# Nanobody interface with TusB

The target was the sulfur transfer complex subunit TusB from Pasteurellaceae.

Target sequence: MLYTFSQAVYDKNELNRYFQYMNEDDAVVLWQDGVLLAIKETDLLAESKAPIYVLDTDVQARGLVDLINDNWLISSDDLTELTNEVTPQFAL

Starting nanobody, numbered sequentially along the chain: QVQLQESGGGLVQAGGSLRLSCAASEHSFRLYTVGWFRQAPGKEREFVAAIRPFRGKTYYADSVKGRFTISRDNAKRTQYLQMSSLKPEDTAVYYCAAGRRNDPGLGDEDFQYWGQGTQVTVSS

Here is the predicted structure of the unmutated complex.
């Protein structure tokens, strides 16, 4: 399942449950305001079973390039590939 | 269920060059960190090189840095290890590996899929 997070703020208990249910075959995309989770939830993301991806254009637009793990950054074309390869999508 | 197949191994003189190839059976290959490990007789398998998915960040063992270059061609579902300035101590079975993790951690446990290995022998 592809978990796409578009918001900067989520209910903490629900957020913790999503990451608890994930496995290594899932993937996480942080995009739009959701890129702020890469700064606000560093411990949660570091413990994630699923790989974490953050859309580079949304990071750049918010001036966050130097604050986010470079290994997580993806382009818009990469995001399209993720949506083709990891199904279904769960938009949050 | 990624199947990996190495090719390009063989006998080469010290100072020579060799290019290893690793073909993958899976379209989702572009989501993987791909890499190379090697095992000489009587030694533990050791990390050689890796290239992460997207953005293509590369990692090398200190013993090969500056001599080996890893690359990938996602359209062909293939990764390559270009080896230059080969030394007798580079003699080993070379294994292609793939994993979905994009975090730090390039040990054996971070890779779920492995090839059968290809022999590289560097003669003095």
């Amino acid at each position: 399942m592809l978990y796409t997070f578009s918001q900067a703020v989520y209910d903490k208990n629900e957020l913790n449950r999503y990451f608890q249910y994930m496995n290594e075959d899932d993937a996480v995309v942080l995009w739009q305001d959701g890129v702020l989770l890469a700064i606000k939830e560093t411990d949660l993301l570091a413990e994630s079973k699923a790989p974490i991806y953050v859309l580079d254009t949304d990071v750049q637009a918010r001036g966050l390039v130097d604050l986010i793990n470079d290994n997580w950054l993806i382009s818009s074309d990469d995001l399209t590939e993720l949506t083709n390869e990891v199904t279904p999508q769960f938009a949050l | 269920q990624v199947q990996l197949q190495e090719s390009g191994g063989g006998l080469v003189q010290a100072g020579g060059s060799l290019r290893l190839s690793c073909a993958a059976s899976e379209h989702s290959f572009r989501l993987y960190t791909v890499g190379w490990f090697r095992q000489a007789p009587g030694k533990e398998r050791e990390f050689v090189a890796a290239i992460r998915p997207f953005r293509g960040k590369t990692y090398y063992a200190d013993s090969v840095k500056g001599r080996f270059t890893i690359s990938r061609d996602n359209a062909k579902r293939t990764q390559y290890l270009q080896m230059s300035s080969l030394k007798p101590e580079d003699t080993a079975v070379y294994y292609c590996a793939a994993g979905r993790r994009n975090d730090p951690g390039l040990g054996d446990e971070d890779f779920q899929y492995w090839g059968q290995g290809t022999q590289v022998t560097v003669s003095s």

All structures and outcomes here reflect a prediction model's reading of the interface, and none was measured in a lab.

## CDR1 and CDR2 on the target's helical face

The first variant combined L31G and R55Y and ranked worse than the starting design. Binder L31 had rested against target L82 and E85, and binder R55 against target L73. Glycine removes a side chain, while tyrosine replaces a flexible cation with a rigid ring. The model could not place this variant reliably, so its new contacts were unknown.

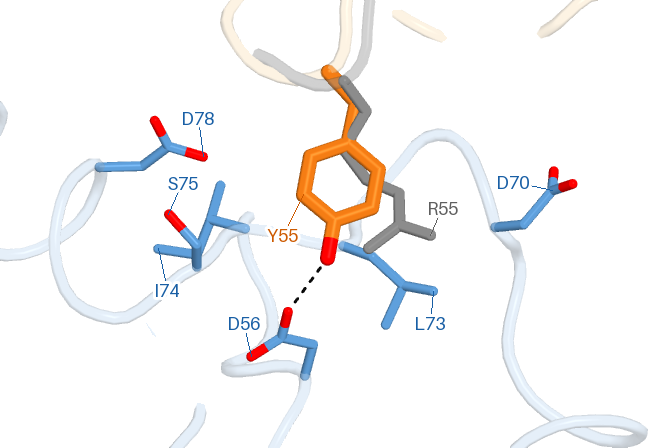
R55Y near target D70, L73 and I74, with the old side chain gray, the new one orange and target residues blue. Here and below, any dashes link polar atoms that lie close in one sampled model; the text counts only contacts that most of the models share.

For L31Y with K57A, the predicted effect was negative. Binder K57 had only grazed target N71, so fitting a bulky ring beside target L82 seemed the likelier difficulty. With no dependable pose, that remained an inference.

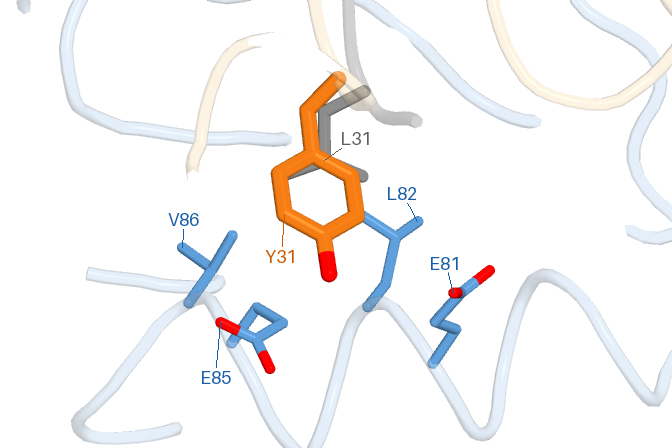
L31Y beside target E81, L82, E85 and V86.

Pairing S28E with L31G was predicted to be deleterious, and the pose was uncertain. Binder S28 had lain at the edge of target E85, where a glutamate could meet charge repulsion, and glycine again removed the leucine's nonpolar contact.

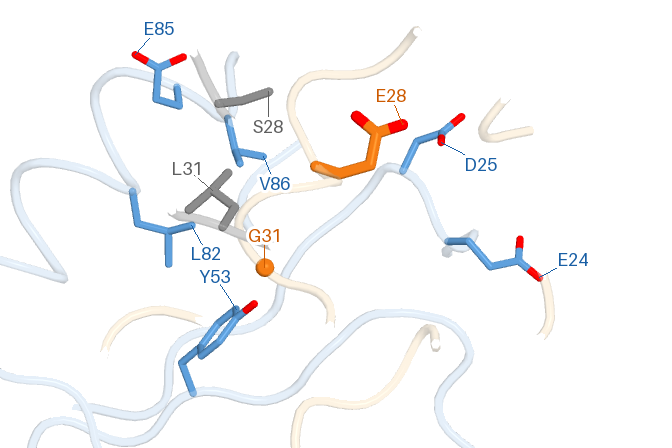
S28E and L31G with target Y53, L82 and E85.

A variant carrying L31K and R55Y was less likely to bind, by the model. Lysine might in principle pair with target E85, but it is a poor partner for neighboring L82. No trustworthy pose emerged to separate its effect from the tyrosine's.

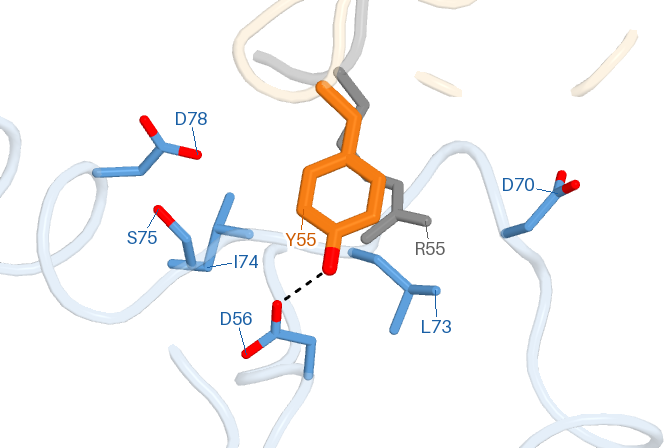
R55Y among target D70, L73, I74 and D78.

F54G and Y59G together ranked worse. Binder F54 had covered target Y53, I74, D78 and L82, and binder Y59 had hydrogen-bonded to target N71. Removing both rings gave up a largely hydrophobic contact and a polar one, which could explain why the model found no clear placement.

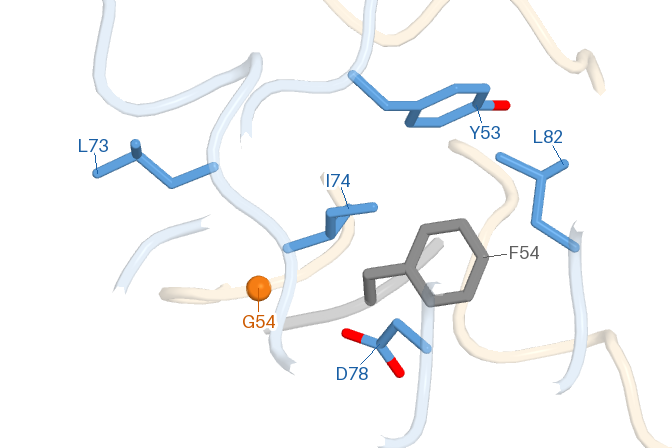
F54G with target Y53, I74, D78 and L82.

L31D with Y59G was predicted to bind far more weakly, without a settled pose. Aspartate brought negative charge to a site beside target L82 and E85, plausibly unwelcome to both, while glycine removed the hydroxyl that had reached target N71.

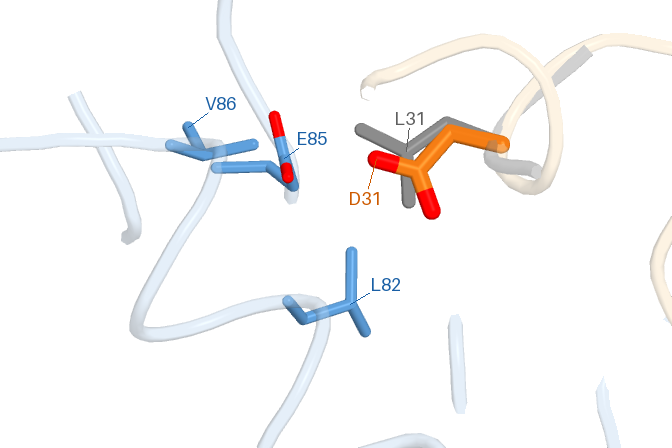
L31D near target L82, E85 and V86, with the variant overlaid on the earlier design's pose.

The predicted effect of L31M plus F54K was negative. Methionine kept binder position 31 nonpolar, but lysine put a charge where phenylalanine had covered target Y53, I74 and L82. Burying that charge may have been costly, though the pose was too uncertain to tell.

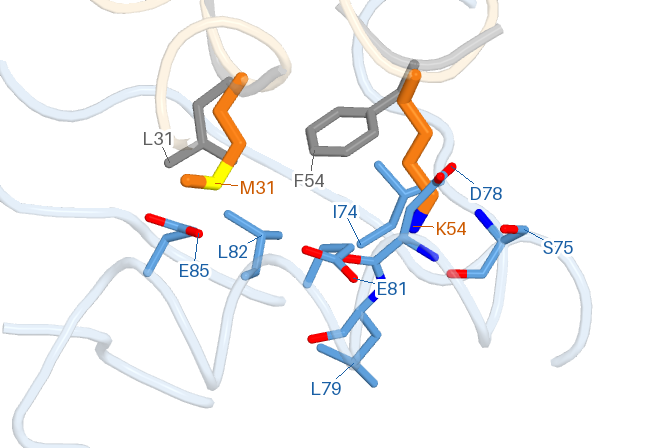
L31M and F54K near target I74, D78, L82 and E85, with the variant overlaid on the earlier design's pose.

## CDR2 and CDR3 around target N71

K57L with N102D was predicted to be neutral, and the starting design remained the running best. Binder L57 brushed target D70 and N71, much as the lysine had brushed N71. Binder D102 lacked the asparagine's hydrogen bond to the backbone of target I52, consistent with losing an amide donor, and binder D103 lost its bond to target W72. Why these losses cost so little was unclear.

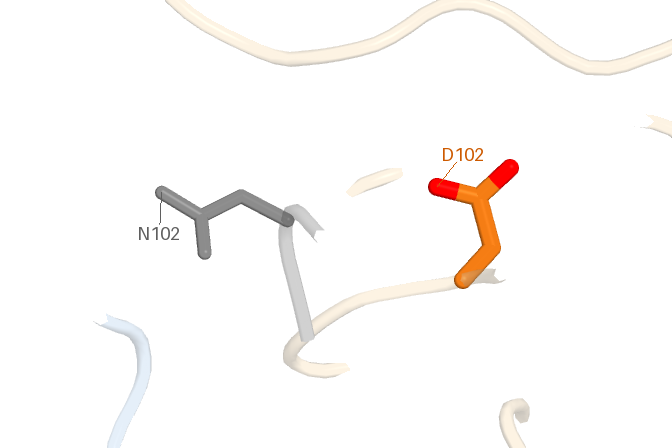
N102D, with the old binder overlaid on the new pose and no target residue close enough to draw.

Swapping in R55W and Y59A gave a variant that ranked worse and could not be docked with confidence. Tryptophan, like tyrosine earlier, may have been too bulky beside target L73, and alanine could not replace the hydrogen bond to target N71.

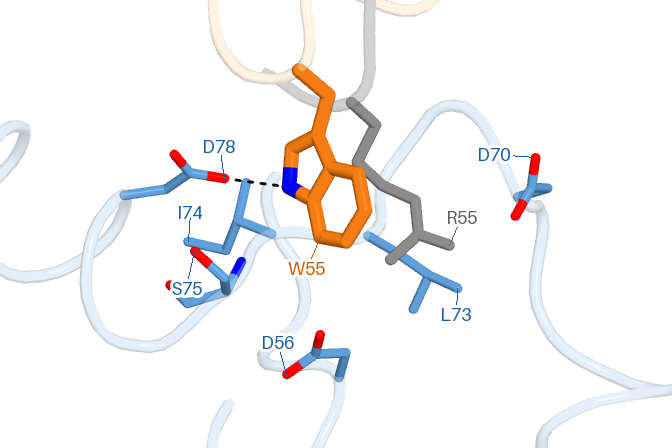
R55W with target D70, L73, I74 and D78.

R52I with F54L was predicted to bind more tightly, and both swaps entered the running best. Binder I52 lay against target N71, as the arginine had. Binder L54 kept the phenylalanine's partners, target Y53, I74, D78 and L82, and also reached E81. Nearby, binder R55 gained a hydrogen bond to the backbone of target D70, and binder K57 a salt bridge to its side chain. The smaller residues may have let CDR2 settle closer, though neither was tested alone.

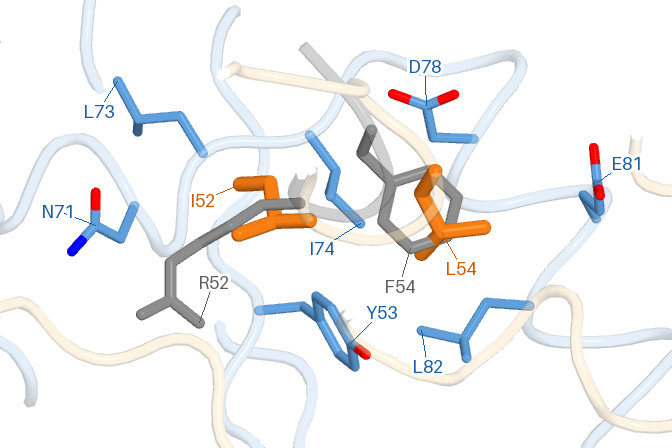
R52I and F54L against target Y53, N71, I74, E81 and L82.

Adding R55N and Q112S ranked better, and both were carried forward. Binder R55 had touched target L73 and held D70 through a salt bridge and a backbone hydrogen bond. Asparagine instead bonded to the backbone of target N71 and L73, suggesting that a short amide suited this stretch. Binder position 112 had no lasting target contact before or after, and binder R100 lost its bond to the backbone of target E24.

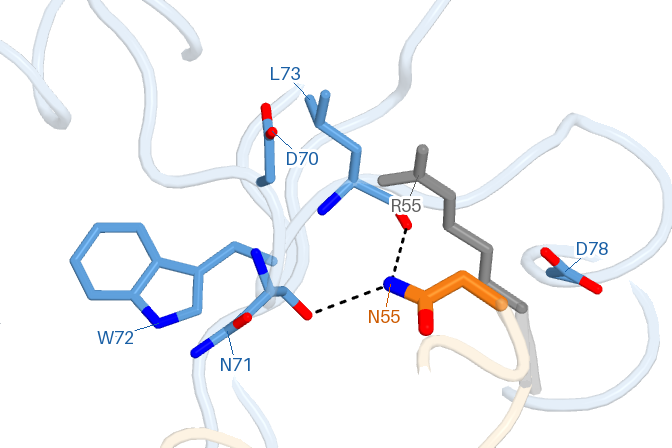
R55N beside target D70, N71, W72 and L73.

S28P with L54V was much less likely to bind, by the model. Binder P28 skimmed target E85 just as serine had. The shorter V54 still met target Y53, I74 and D78 but no longer reached E81 or L82. That lost reach was a plausible cause, although proline could also have constrained CDR1.

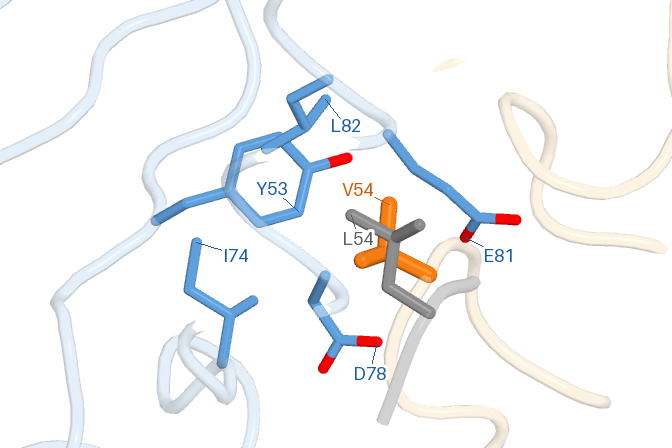
L54V with target Y53, I74, D78, E81 and L82.

## CDR3 and the target's exposed backbone

For G99S with P104R, the predicted effect was positive, and this variant became the running best. Binder P104 had only grazed target N71, whereas the long arginine donated a hydrogen bond to the backbone of target A46. Binder N102 also gained hydrogen bonds with target N71. Binder S99, like the glycine, had no persistent target contact, so any contribution probably came through loop shape.

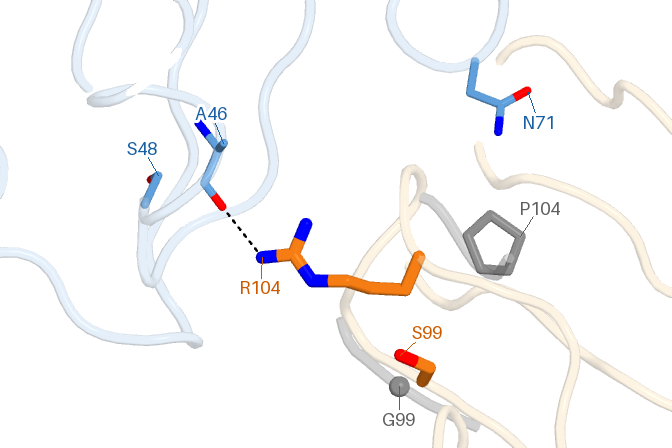
G99S and P104R with target A46, S48 and N71.

R100Q and R101I together ranked far worse. In the running best, binder R100 bonded to the backbone of target E24, D25 and D26 and leaned on P51, while binder R101 bonded to the backbone of target S48 and A50. Glutamine kept only the E24 bond, and isoleucine simply rested against target K49. Binder N102 and D103 also lost bonds to target N71 and W72, respectively. Arginine's reach and multiple donors appeared well matched to these loops.

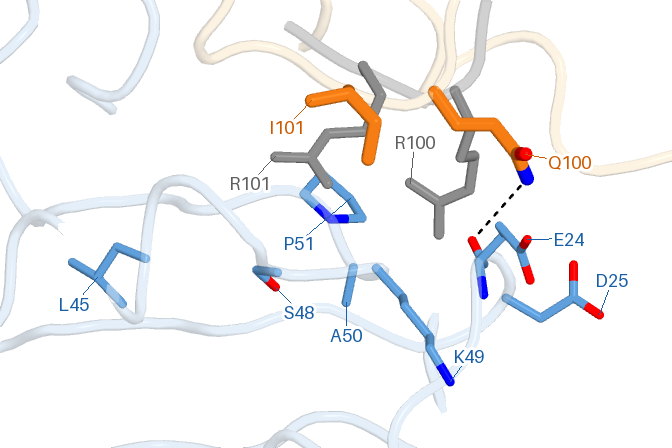
R100Q and R101I near target E24, D25, S48, K49, A50 and P51.

## Polar and nonpolar contacts across the CDRs

The combination of R30E and N55F was predicted to be strongly deleterious and yielded no reliable pose. Binder R30 had formed salt bridges with target E81 and E85, which a glutamate would be expected to repel. Phenylalanine could not reproduce the hydrogen bonds from binder N55 to the backbone of target D70, N71 and L73. Either swap might have been enough.

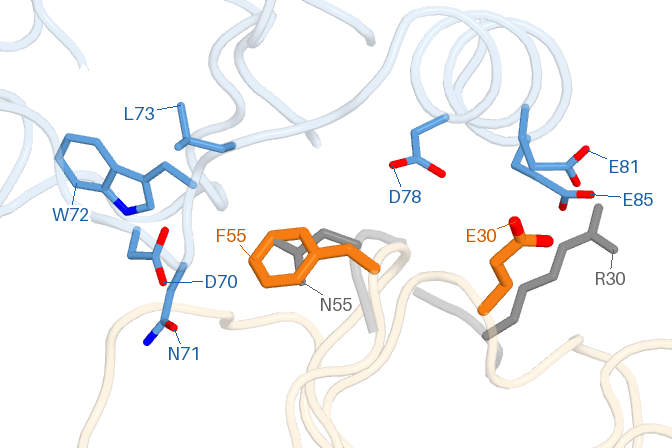
R30E and N55F with target D70, N71, L73, E81 and E85.

K57R with G105V ranked about the same, so neither was kept. Binder R57 preserved the lysine's contact and salt bridge with target D70, and position 105 still made no stable target contact. Binder N102 gained contact with target P51, but binder R101, N102 and D103 lost hydrogen bonds to target S48, N71 and W72, respectively. The contacts did not account for the level outcome.

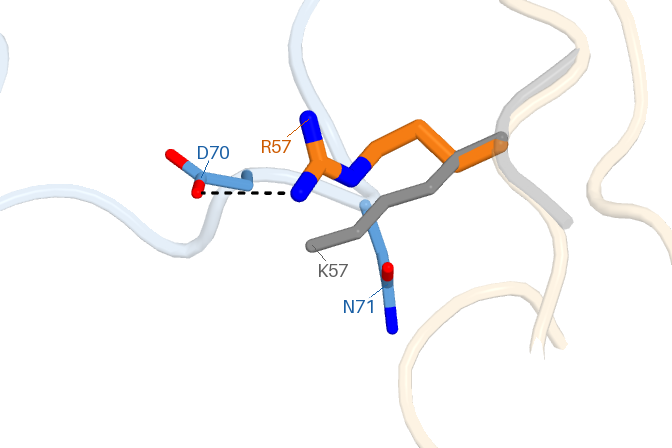
K57R next to target D70 and N71.

With N55T and Y59F, the design was predicted to bind much more weakly. Binder T55 lay against target I74 in place of the asparagine's backbone bonds, and binder F59, lacking a hydroxyl, made only glancing contact with target N71. Binder K57 also lost its close contact with target D70, and binder N102 a backbone bond to target N71. These conservative-looking swaps seemed to unravel the polar network there.

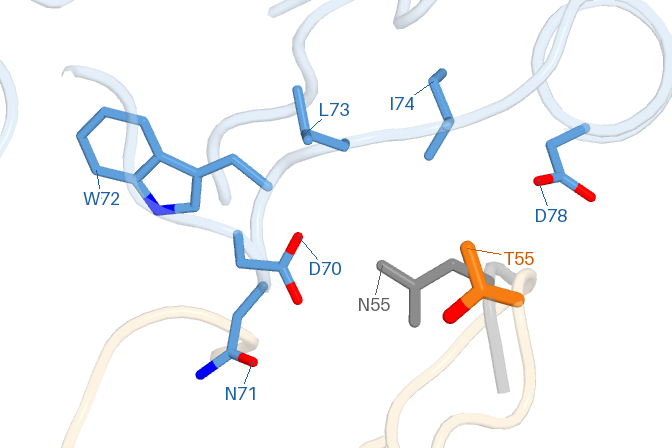
N55T with target D70, N71, L73 and I74.

L31F plus D103G ranked worse. Binder F31 kept the leucine's contacts with target L82 and E85, but binder L54 lost E81 and L82, perhaps displaced by the ring, and binder N55 lost its bond to target N71. Binder D103 had both leaned on and hydrogen-bonded to target W72, whereas glycine only skimmed L45, A46 and W72. New contacts from binder R101 and N102 to target K49, P51 and W72 apparently did not compensate.

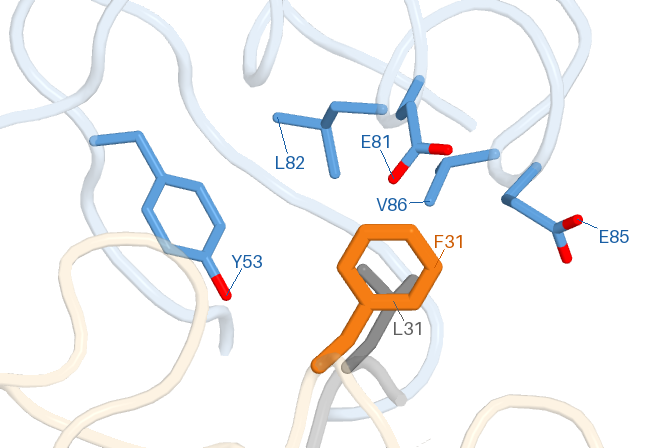
L31F beside target Y53, E81, L82 and E85.

## The complete interface

The best design overall carried R52I, F54L, R55N, G99S, P104R and Q112S. It ranked far better than the start, and its predicted interface was confident.

Final sequence: QVQLQESGGGLVQAGGSLRLSCAASEHSFRLYTVGWFRQAPGKEREFVAAIIPLNGKTYYADSVKGRFTISRDNAKRTQYLQMSSLKPEDTAVYYCAASRRNDRGLGDEDFSYWGQGTQVTVSS

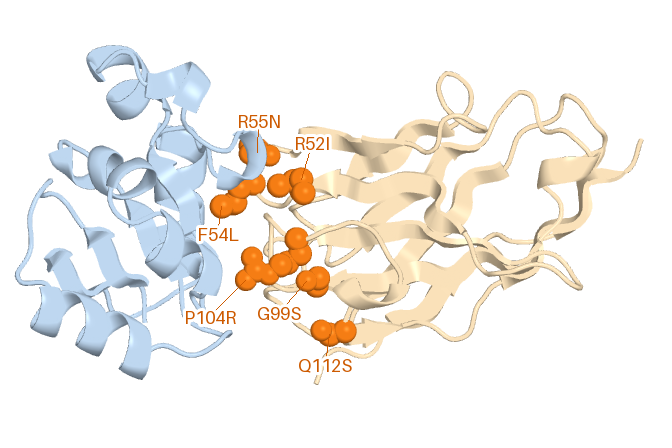
The final complex, with the target pale blue, the binder pale orange and side chains that differ from the start as orange spheres.

## What TusB wants from a binder

Because the swaps came in pairs, preferences at single positions remained inferences. Over target Y53, I74 and L82, the predictions favored a hydrophobic residue with enough reach at binder position 54: leucine featured in a gain, while glycine, lysine and valine featured in losses. They also favored leucine at binder 31 and a positive R30 facing target E81 and E85.

Around target D70 to L73, the predictions favored a compact I52, the amide of N55 and the hydroxyl of Y59 on the binder, with lysine or arginine at 57 pairing with target D70.

In CDR3, they favored long hydrogen-bond donors for the target's backbone: binder R100 at target E24 to D26, R101 at S48 and A50, and R104 at A46. Binder N102 and D103 added bonds to target I52, N71 and W72, though some could be lost with little predicted change.

The predictions argued against acidic residues near target E81 and E85, aromatic rings at binder 55, removing the Y59 hydroxyl, and replacing both R100 and R101 with shorter, uncharged residues.